Researcher: The target is a heme ABC transporter ATP-binding protein from Gammaproteobacteria, possibly just one domain of it. The binder is a nanobody, a single antibody domain, and both chains are numbered sequentially from their first residue.
Target: MNLLEVINVSVKVSARTLVDQISLTLRAGQLLSIIGPNGAGKSSLLKCVAGDIEPTEGKLQLHGFAEGQVQRARQLAVLPQLSLLNFPFRVSEVVALGRVPHSSGAAHDGEIIAHCLALMDITHLQERRYTTLSGGEKQRVQLARVIAQLWVTDGKVDYPRLLLLDEPTTALDMGHQQLLLTALQRLTEHGVAILMVLHDVNLAARCSDTILAMKDGHCVAAGPPSQVITAPTMQTLFNTATQIVRHPSDASPMVVSVDG
Starting nanobody: QVQLQESGGGLEQAGDSLRLSCAASGLIPGISAMGWFRQAPGKEREFVAYITDDGDTTYYTNSVKGRFTISRDNAKNTVYLQMNSLKPEDTAVYYCARIVIGNPSRSEPEQVYWGQGTQVTVSS

Researcher: Where does the nanobody sit, and how solid is the evidence?

Modeller: It covers a mixed surface. The binder's Tyr50, Thr52, Tyr59 and Ile101 lie along a target helix containing Glu93, Ala96, Leu97 and Val100. Its Glu44, Glu46 and Glu110 pair with the target's Arg129, Arg90 and Arg145, while Phe37 and Phe47 lean on the target's Phe89. Nobody has measured binding here: the structures and the outcomes are all computed predictions.

Researcher: The first round makes one change in CDR3, Pro104Tyr. In the parent sequence, Pro104 packs against the target's Ala73. True or false: this change makes a weaker binder?

Modeller: False; predicted binding barely shifts, and the parent sequence stays. Tyr104 finds no lasting contact. Elsewhere, the binder's Val112 gains packing on Phe87 while Ile101 loses Val100, so small gains and losses may cancel.

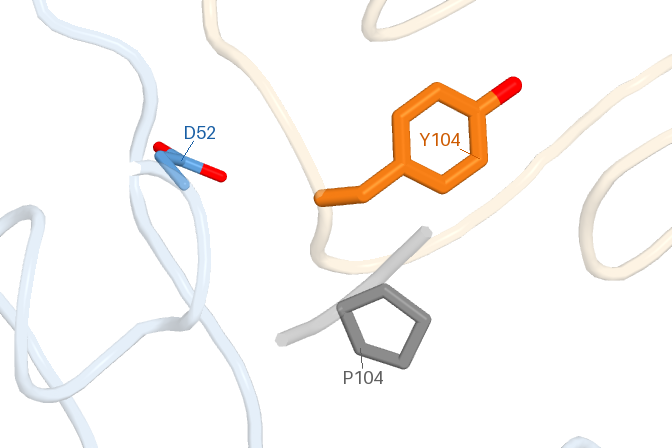
Pro104Tyr in close-up, with the old side chain in gray, the new one in orange and the target's Asp52 in blue. Only one of the repeated predictions is pictured each time, with dashes for its possible hydrogen bonds; a bond that most other predictions lack is treated as absent in the text.

Researcher: The next round pairs two CDR3 changes, Arg106Ile and Pro109Trp. Arg106 only grazes the target's Ala50, Gly51 and Asp52, and Pro109 has no steady contact. Pick the right word for the variant's binding: stronger or weaker?

Modeller: Weaker, and by a large predicted margin, so neither change is kept. Ile106 merely brushes Asp52 and Trp109 touches nothing steadily. The contacts don't explain so big a drop, and the pair can't be separated.

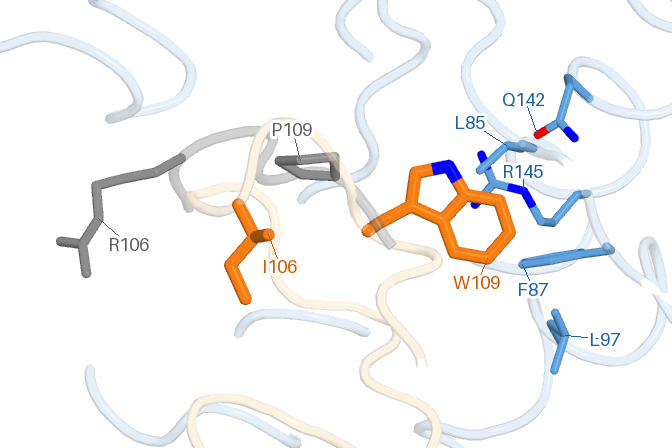
Arg106Ile and Pro109Trp in close-up, with the target's Leu85, Phe87, Leu97, Gln142 and Arg145.

Researcher: Now Arg106Phe together with Val112Ile, again in CDR3. Arg106 still has only its glancing contacts, and Val112 has none that last. Good or bad for binding?

Modeller: Good, according to the prediction, and both changes carry forward into the parent sequence. Phe106 packs among the target's Leu46, Lys47, Ala50, Val78 and Leu164, and its backbone hydrogen-bonds to Asp52. Ile112 packs on Phe87 and Phe89. The likely reason is that greasy side chains now meet greasy target residues, though the round can't say how much each change contributes.

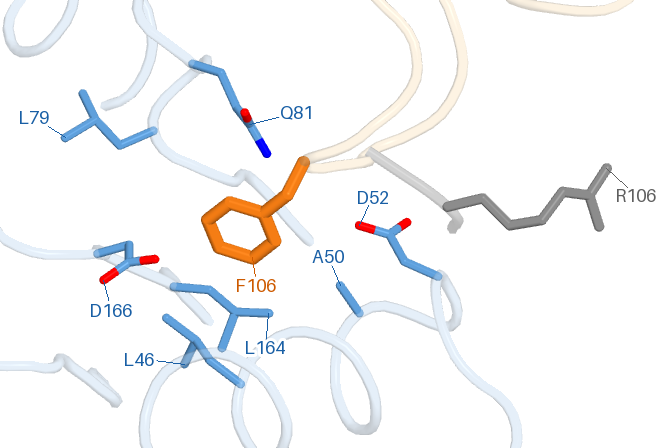
Arg106Phe in close-up, with the target's Leu46, Ala50, Asp52, Leu79, Gln81, Leu164 and Asp166.

Researcher: Stay at that position: Phe106Met, alone. Phe106 holds the pocket contacts you just listed. Is it an upgrade?

Modeller: No, a predicted downgrade, so Phe106 stays. Met106 still packs on Leu46, Lys47, Ala50 and Val78, adds Asp52, Leu79 and Pro80, and keeps the backbone hydrogen bond, but loses Leu164. Nearby, Gly30 and Asn103 lose hydrogen bonds to Gln69, and Ile112 loses Phe89. Methionine is flexible and not aromatic, so it may fill this pocket less firmly.

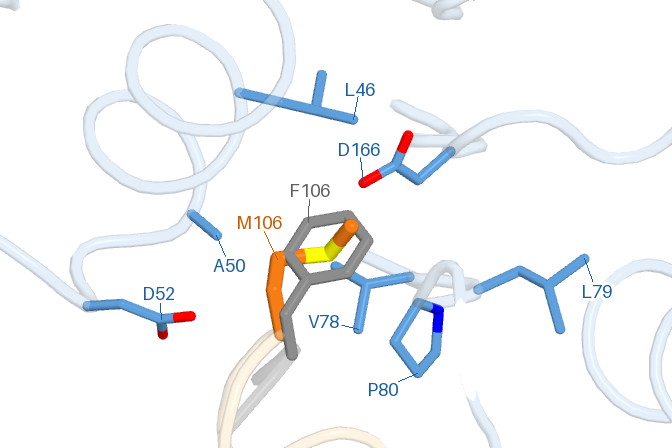
Phe106Met in close-up, with the target's Leu46, Ala50, Asp52, Val78, Leu79, Pro80 and Asp166.

Researcher: Over to CDR2 for a single change, Asp54Glu. Asp54 hydrogen-bonds with the target's Ser103. If you have time, could you check whether this gives the target a stronger partner than the parent sequence?

Modeller: Yes, a stronger partner by prediction, and Glu54 joins the parent sequence. Yet Glu54 itself shows no steady contact. The binder's Asn103 now packs on Val78 and Gln149 and its side chain hydrogen-bonds to the backbone of Val78, while Ile99 loses Phe89 and Ser107 loses one of its hydrogen bonds to Asp52. Those shifts don't clearly account for the gain.

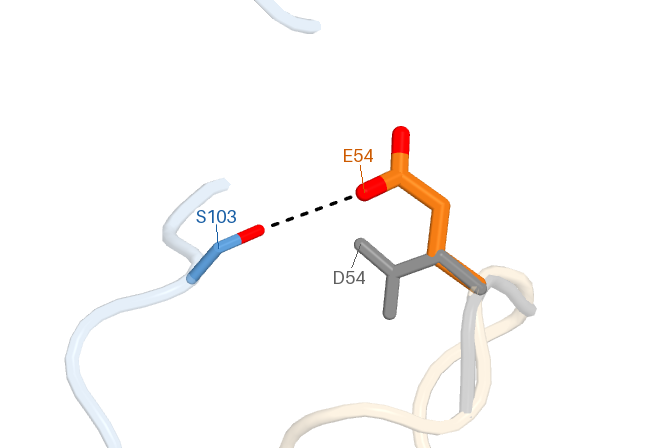
Asp54Glu in close-up, with the target's Ser103.

Researcher: Back in CDR3, Gln111Glu adds a negative charge. Gln111 merely skims the target's Phe87. Could it boost the binder's affinity?

Modeller: No, predicted binding stays about level, and Gln111 is retained. Glu111 skims Phe87 just as before. At a distance, Glu54 gains a salt bridge with Arg74, but Asp56 and Thr57 lose hydrogen bonds to Ser103 and the backbone of His102. With so little touching position 111, the charge probably has little to act on.

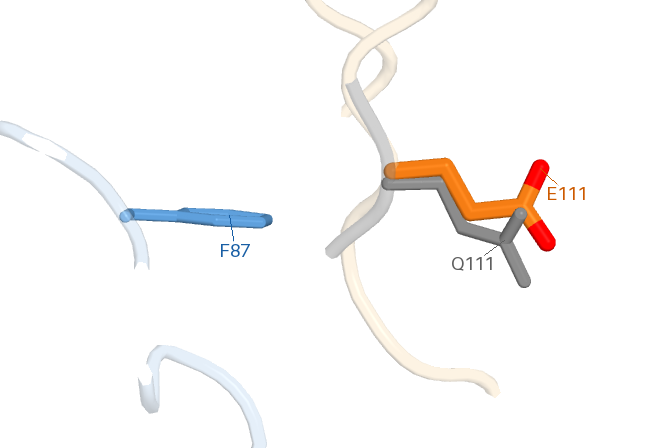
Gln111Glu in close-up, with the target's Phe87.

Researcher: Two conservative CDR3 changes come together next, Ile101Leu and Glu110Asp. Ile101 packs on the target's Leu97 and Val100; Glu110 packs on Arg145 and forms a salt bridge with it. True or false: the pair makes a weaker binder?

Modeller: False; it is predicted to become a stronger one, and both changes carry forward. Leu101 keeps both its contacts, and Asp110 keeps the salt bridge without the packing. Glu54 also reaches Val70, Pro101 and Arg74, while Asp56 and Thr57 give up their hydrogen bonds. Similar shifts accompany Gln111Glu without a gain, so they can't be the whole story, and the credit can't be divided.

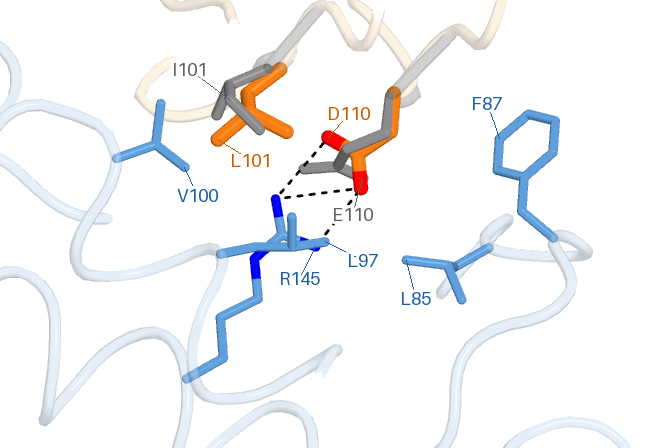
Ile101Leu and Glu110Asp in close-up, with the target's Leu85, Phe87, Leu97, Val100 and Arg145.

Researcher: This round joins Tyr50Arg in CDR2 with Asp110Tyr in CDR3. Tyr50 packs on the target's Val100 and its side chain hydrogen-bonds to the backbone of Ala96; Asp110 has its salt bridge with Arg145. Stronger or weaker?

Modeller: Weaker, by prediction, so the parent sequence is unchanged. Arg50 keeps the hydrogen bond but not the packing. Tyr110 packs on Leu85, Phe87, Leu97 and Arg145, and hydrogen-bonds with Arg145. More contact doesn't mean better binding here; losing the opposite charge facing Arg145 may be part of the cost, though the two changes can't be told apart.

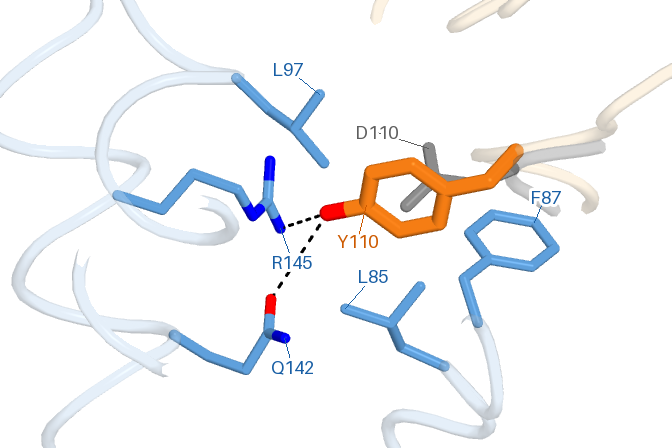
Asp110Tyr in close-up, with the target's Leu85, Phe87, Leu97, Gln142 and Arg145.

Researcher: Then Asn103Pro, a single CDR3 change. Asn103 hydrogen-bonds through its side chain to the backbone of the target's Val78, and also to Gln149. Good or bad for binding?

Modeller: Neither, as far as the model can tell; Asn103 stays. Pro103 just grazes Gln69, and the neighboring Ser105 loses its hydrogen bond to Asp52. Proline's side chain can't hydrogen-bond, so the level result suggests that those bonds add little to the predicted strength.

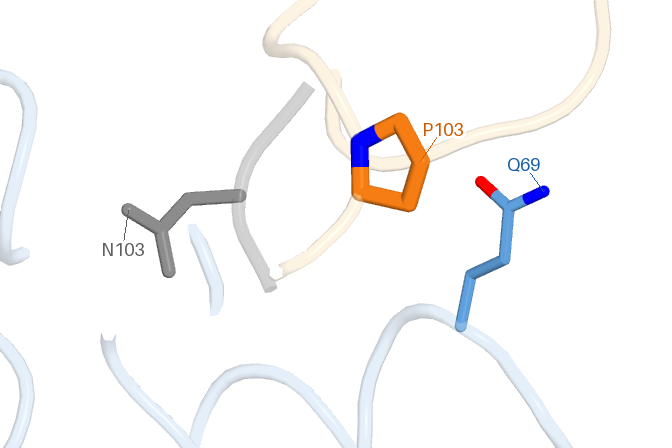
Asn103Pro in close-up, with the target's Gln69.

Researcher: Two CDR2 changes next, Thr52Tyr and Tyr59Asp. Thr52 packs on the target's Val100, and Tyr59 on Glu93, Ala96 and Ile113. Is the pair an upgrade?

Modeller: No, a steep predicted downgrade, and neither is kept. Tyr52 packs on Phe89 instead. Asp59 forms salt bridges with Arg90 and Arg129, but Glu46 loses its own with Arg90, and Arg45 loses its backbone hydrogen bond to Arg129. The new charge pairs probably don't repay the lost aromatic packing, though the changes aren't tested apart.

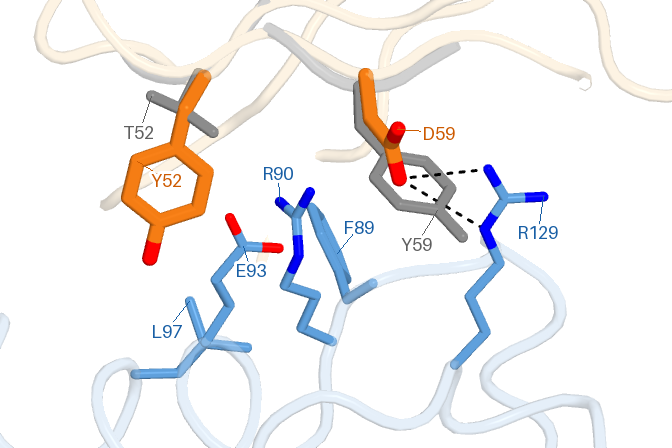
Tyr59Asp and Thr52Tyr in close-up, with the target's Phe89, Arg90, Glu93, Leu97 and Arg129.

Researcher: Now Ser32Tyr in CDR1 with Leu101Phe in CDR3, both adding size. Ser32 lightly touches the target's Val100, and Leu101 packs on Leu97 and Val100. Could you check whether this is a stronger partner than the parent sequence?

Modeller: It's a much weaker one, the model predicts, so both residues stay as they were. Tyr32 makes no steady contact. Phe101 keeps Leu97 and Val100 and adds Arg145, but Ile31 and Glu54 lose Pro101, and Glu54 also loses Arg74. The extra bulk may be disturbing the neighboring loops; which change matters more is unknown.

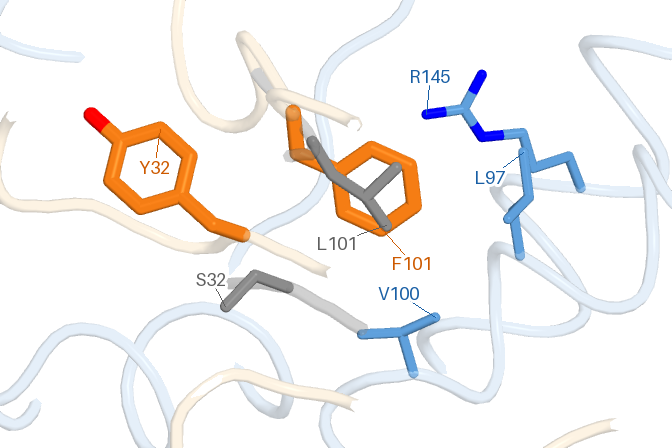
Leu101Phe and Ser32Tyr in close-up, with the target's Leu97, Val100 and Arg145.

Researcher: A single CDR3 change, Ser107Glu. Ser107 hydrogen-bonds to the target's Asp52 through its backbone. Could this boost affinity?

Modeller: No, predicted binding likely stays level, and Ser107 remains. Glu107 gains a salt bridge with Lys47 and packs on Lys47 and Asp52, but the backbone hydrogen bond goes. Attraction to Lys47 may be offset by placing a negative charge beside Asp52.

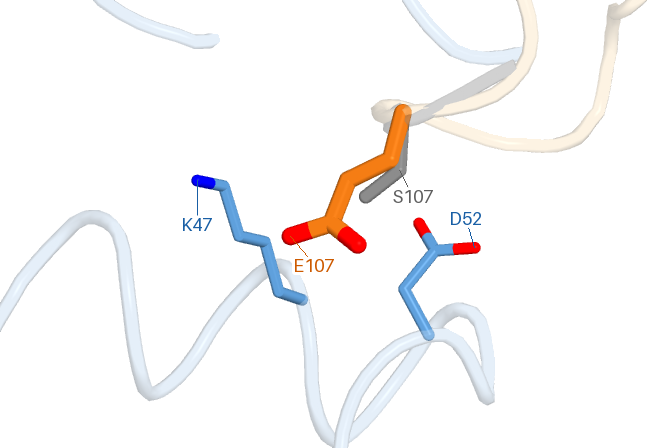
Ser107Glu in close-up, with the target's Lys47 and Asp52.

Researcher: Next, Pro104Gln with Ile112Pro, both in CDR3. Pro104 packs on the target's Ala73 and Leu76, and Ile112 on Phe87 and Phe89. True or false: the binder becomes weaker?

Modeller: True, by prediction, so neither is kept. Gln104 holds only Ala73, and Pro112 only Phe87. Glu54 also loses Arg74 and Pro101, although Asp56 and Thr57 regain hydrogen bonds to the 102–103 loop. Reduced greasy packing is a plausible cause, shared between the two changes.

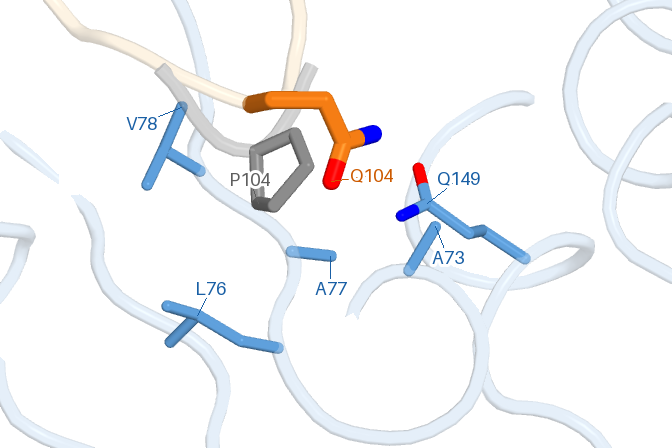
Pro104Gln in close-up, with the target's Ala73, Leu76, Ala77, Val78 and Gln149.

Researcher: This one combines Pro29Phe in CDR1 with Tyr59Lys in CDR2. Pro29 barely meets the target's Gln69, while Tyr59 packs on Glu93, Ala96 and Ile113. Pick the word: stronger or weaker?

Modeller: Weaker, with a large predicted drop, and the parent sequence stands. The model can't place either new side chain reliably, so there are no new contacts to interpret. Losing the aromatic ring at 59 may contribute, but Pro29Phe is an equal suspect.

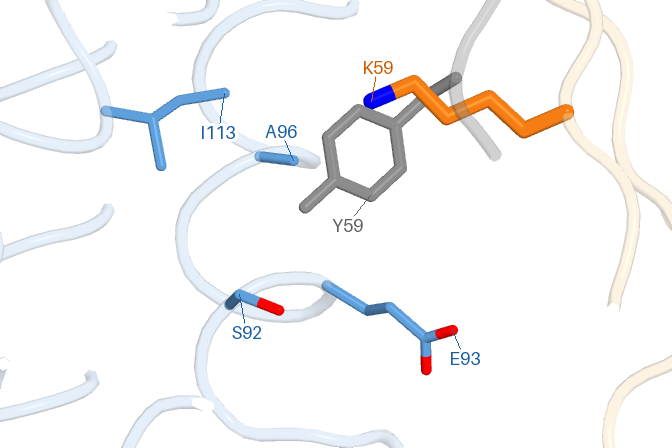
Tyr59Lys in close-up, with the target's Ser92, Glu93, Ala96 and Ile113.

Researcher: Which design is the overall best?

Modeller: The parent sequence as it now stands, carrying Asp54Glu, Ile101Leu, Arg106Phe, Glu110Asp and Val112Ile. It is predicted to bind far better than the starting nanobody.
Best design: QVQLQESGGGLEQAGDSLRLSCAASGLIPGISAMGWFRQAPGKEREFVAYITDEGDTTYYTNSVKGRFTISRDNAKNTVYLQMNSLKPEDTAVYYCARIVLGNPSFSEPDQIYWGQGTQVTVSS

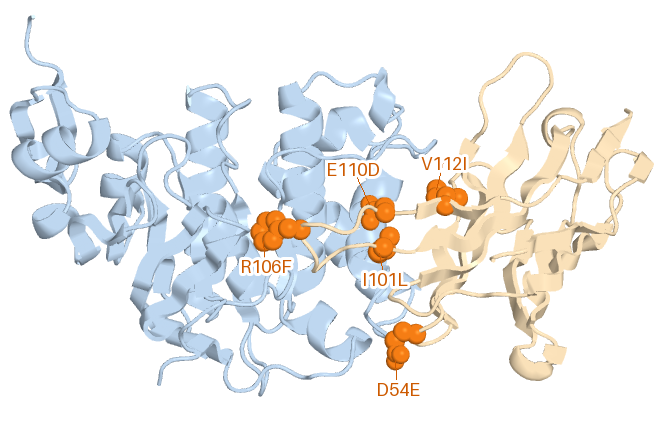
The whole final complex, with the target in pale blue, the binder in pale orange and the side chains that differ from the start as orange spheres.

Researcher: So what does this target want from a binder?

Modeller: The predictions favor a large aromatic at 106, where Phe sits among Leu46, Ala50, Val78 and Leu164; Met alone does worse there, and Ile fares badly alongside Trp109. They favor Ile at 112 against Phe87 and Phe89, and Leu at 101 against Leu97 and Val100, though both arrive with partner changes. Glu at 54 earns its place alone, for reasons the contacts leave unclear.

Keep an acid at 110 facing Arg145, and Tyr at 50 and 59 along the helix. The evidence there is suggestive, since every replacement at these three positions comes in a pair. The framework's Glu44 and Glu46 face Arg129 and Arg90, but no round tests them.

Positions 103, 107 and 111 tolerate the single changes tried, so they look like poor places to seek large gains. Be wary of charge in place of Tyr59, of added bulk at 32 and 101 together, and of judging a change by its number of contacts: Met106 and Tyr110 both touch plenty, yet their variants are predicted to bind less well.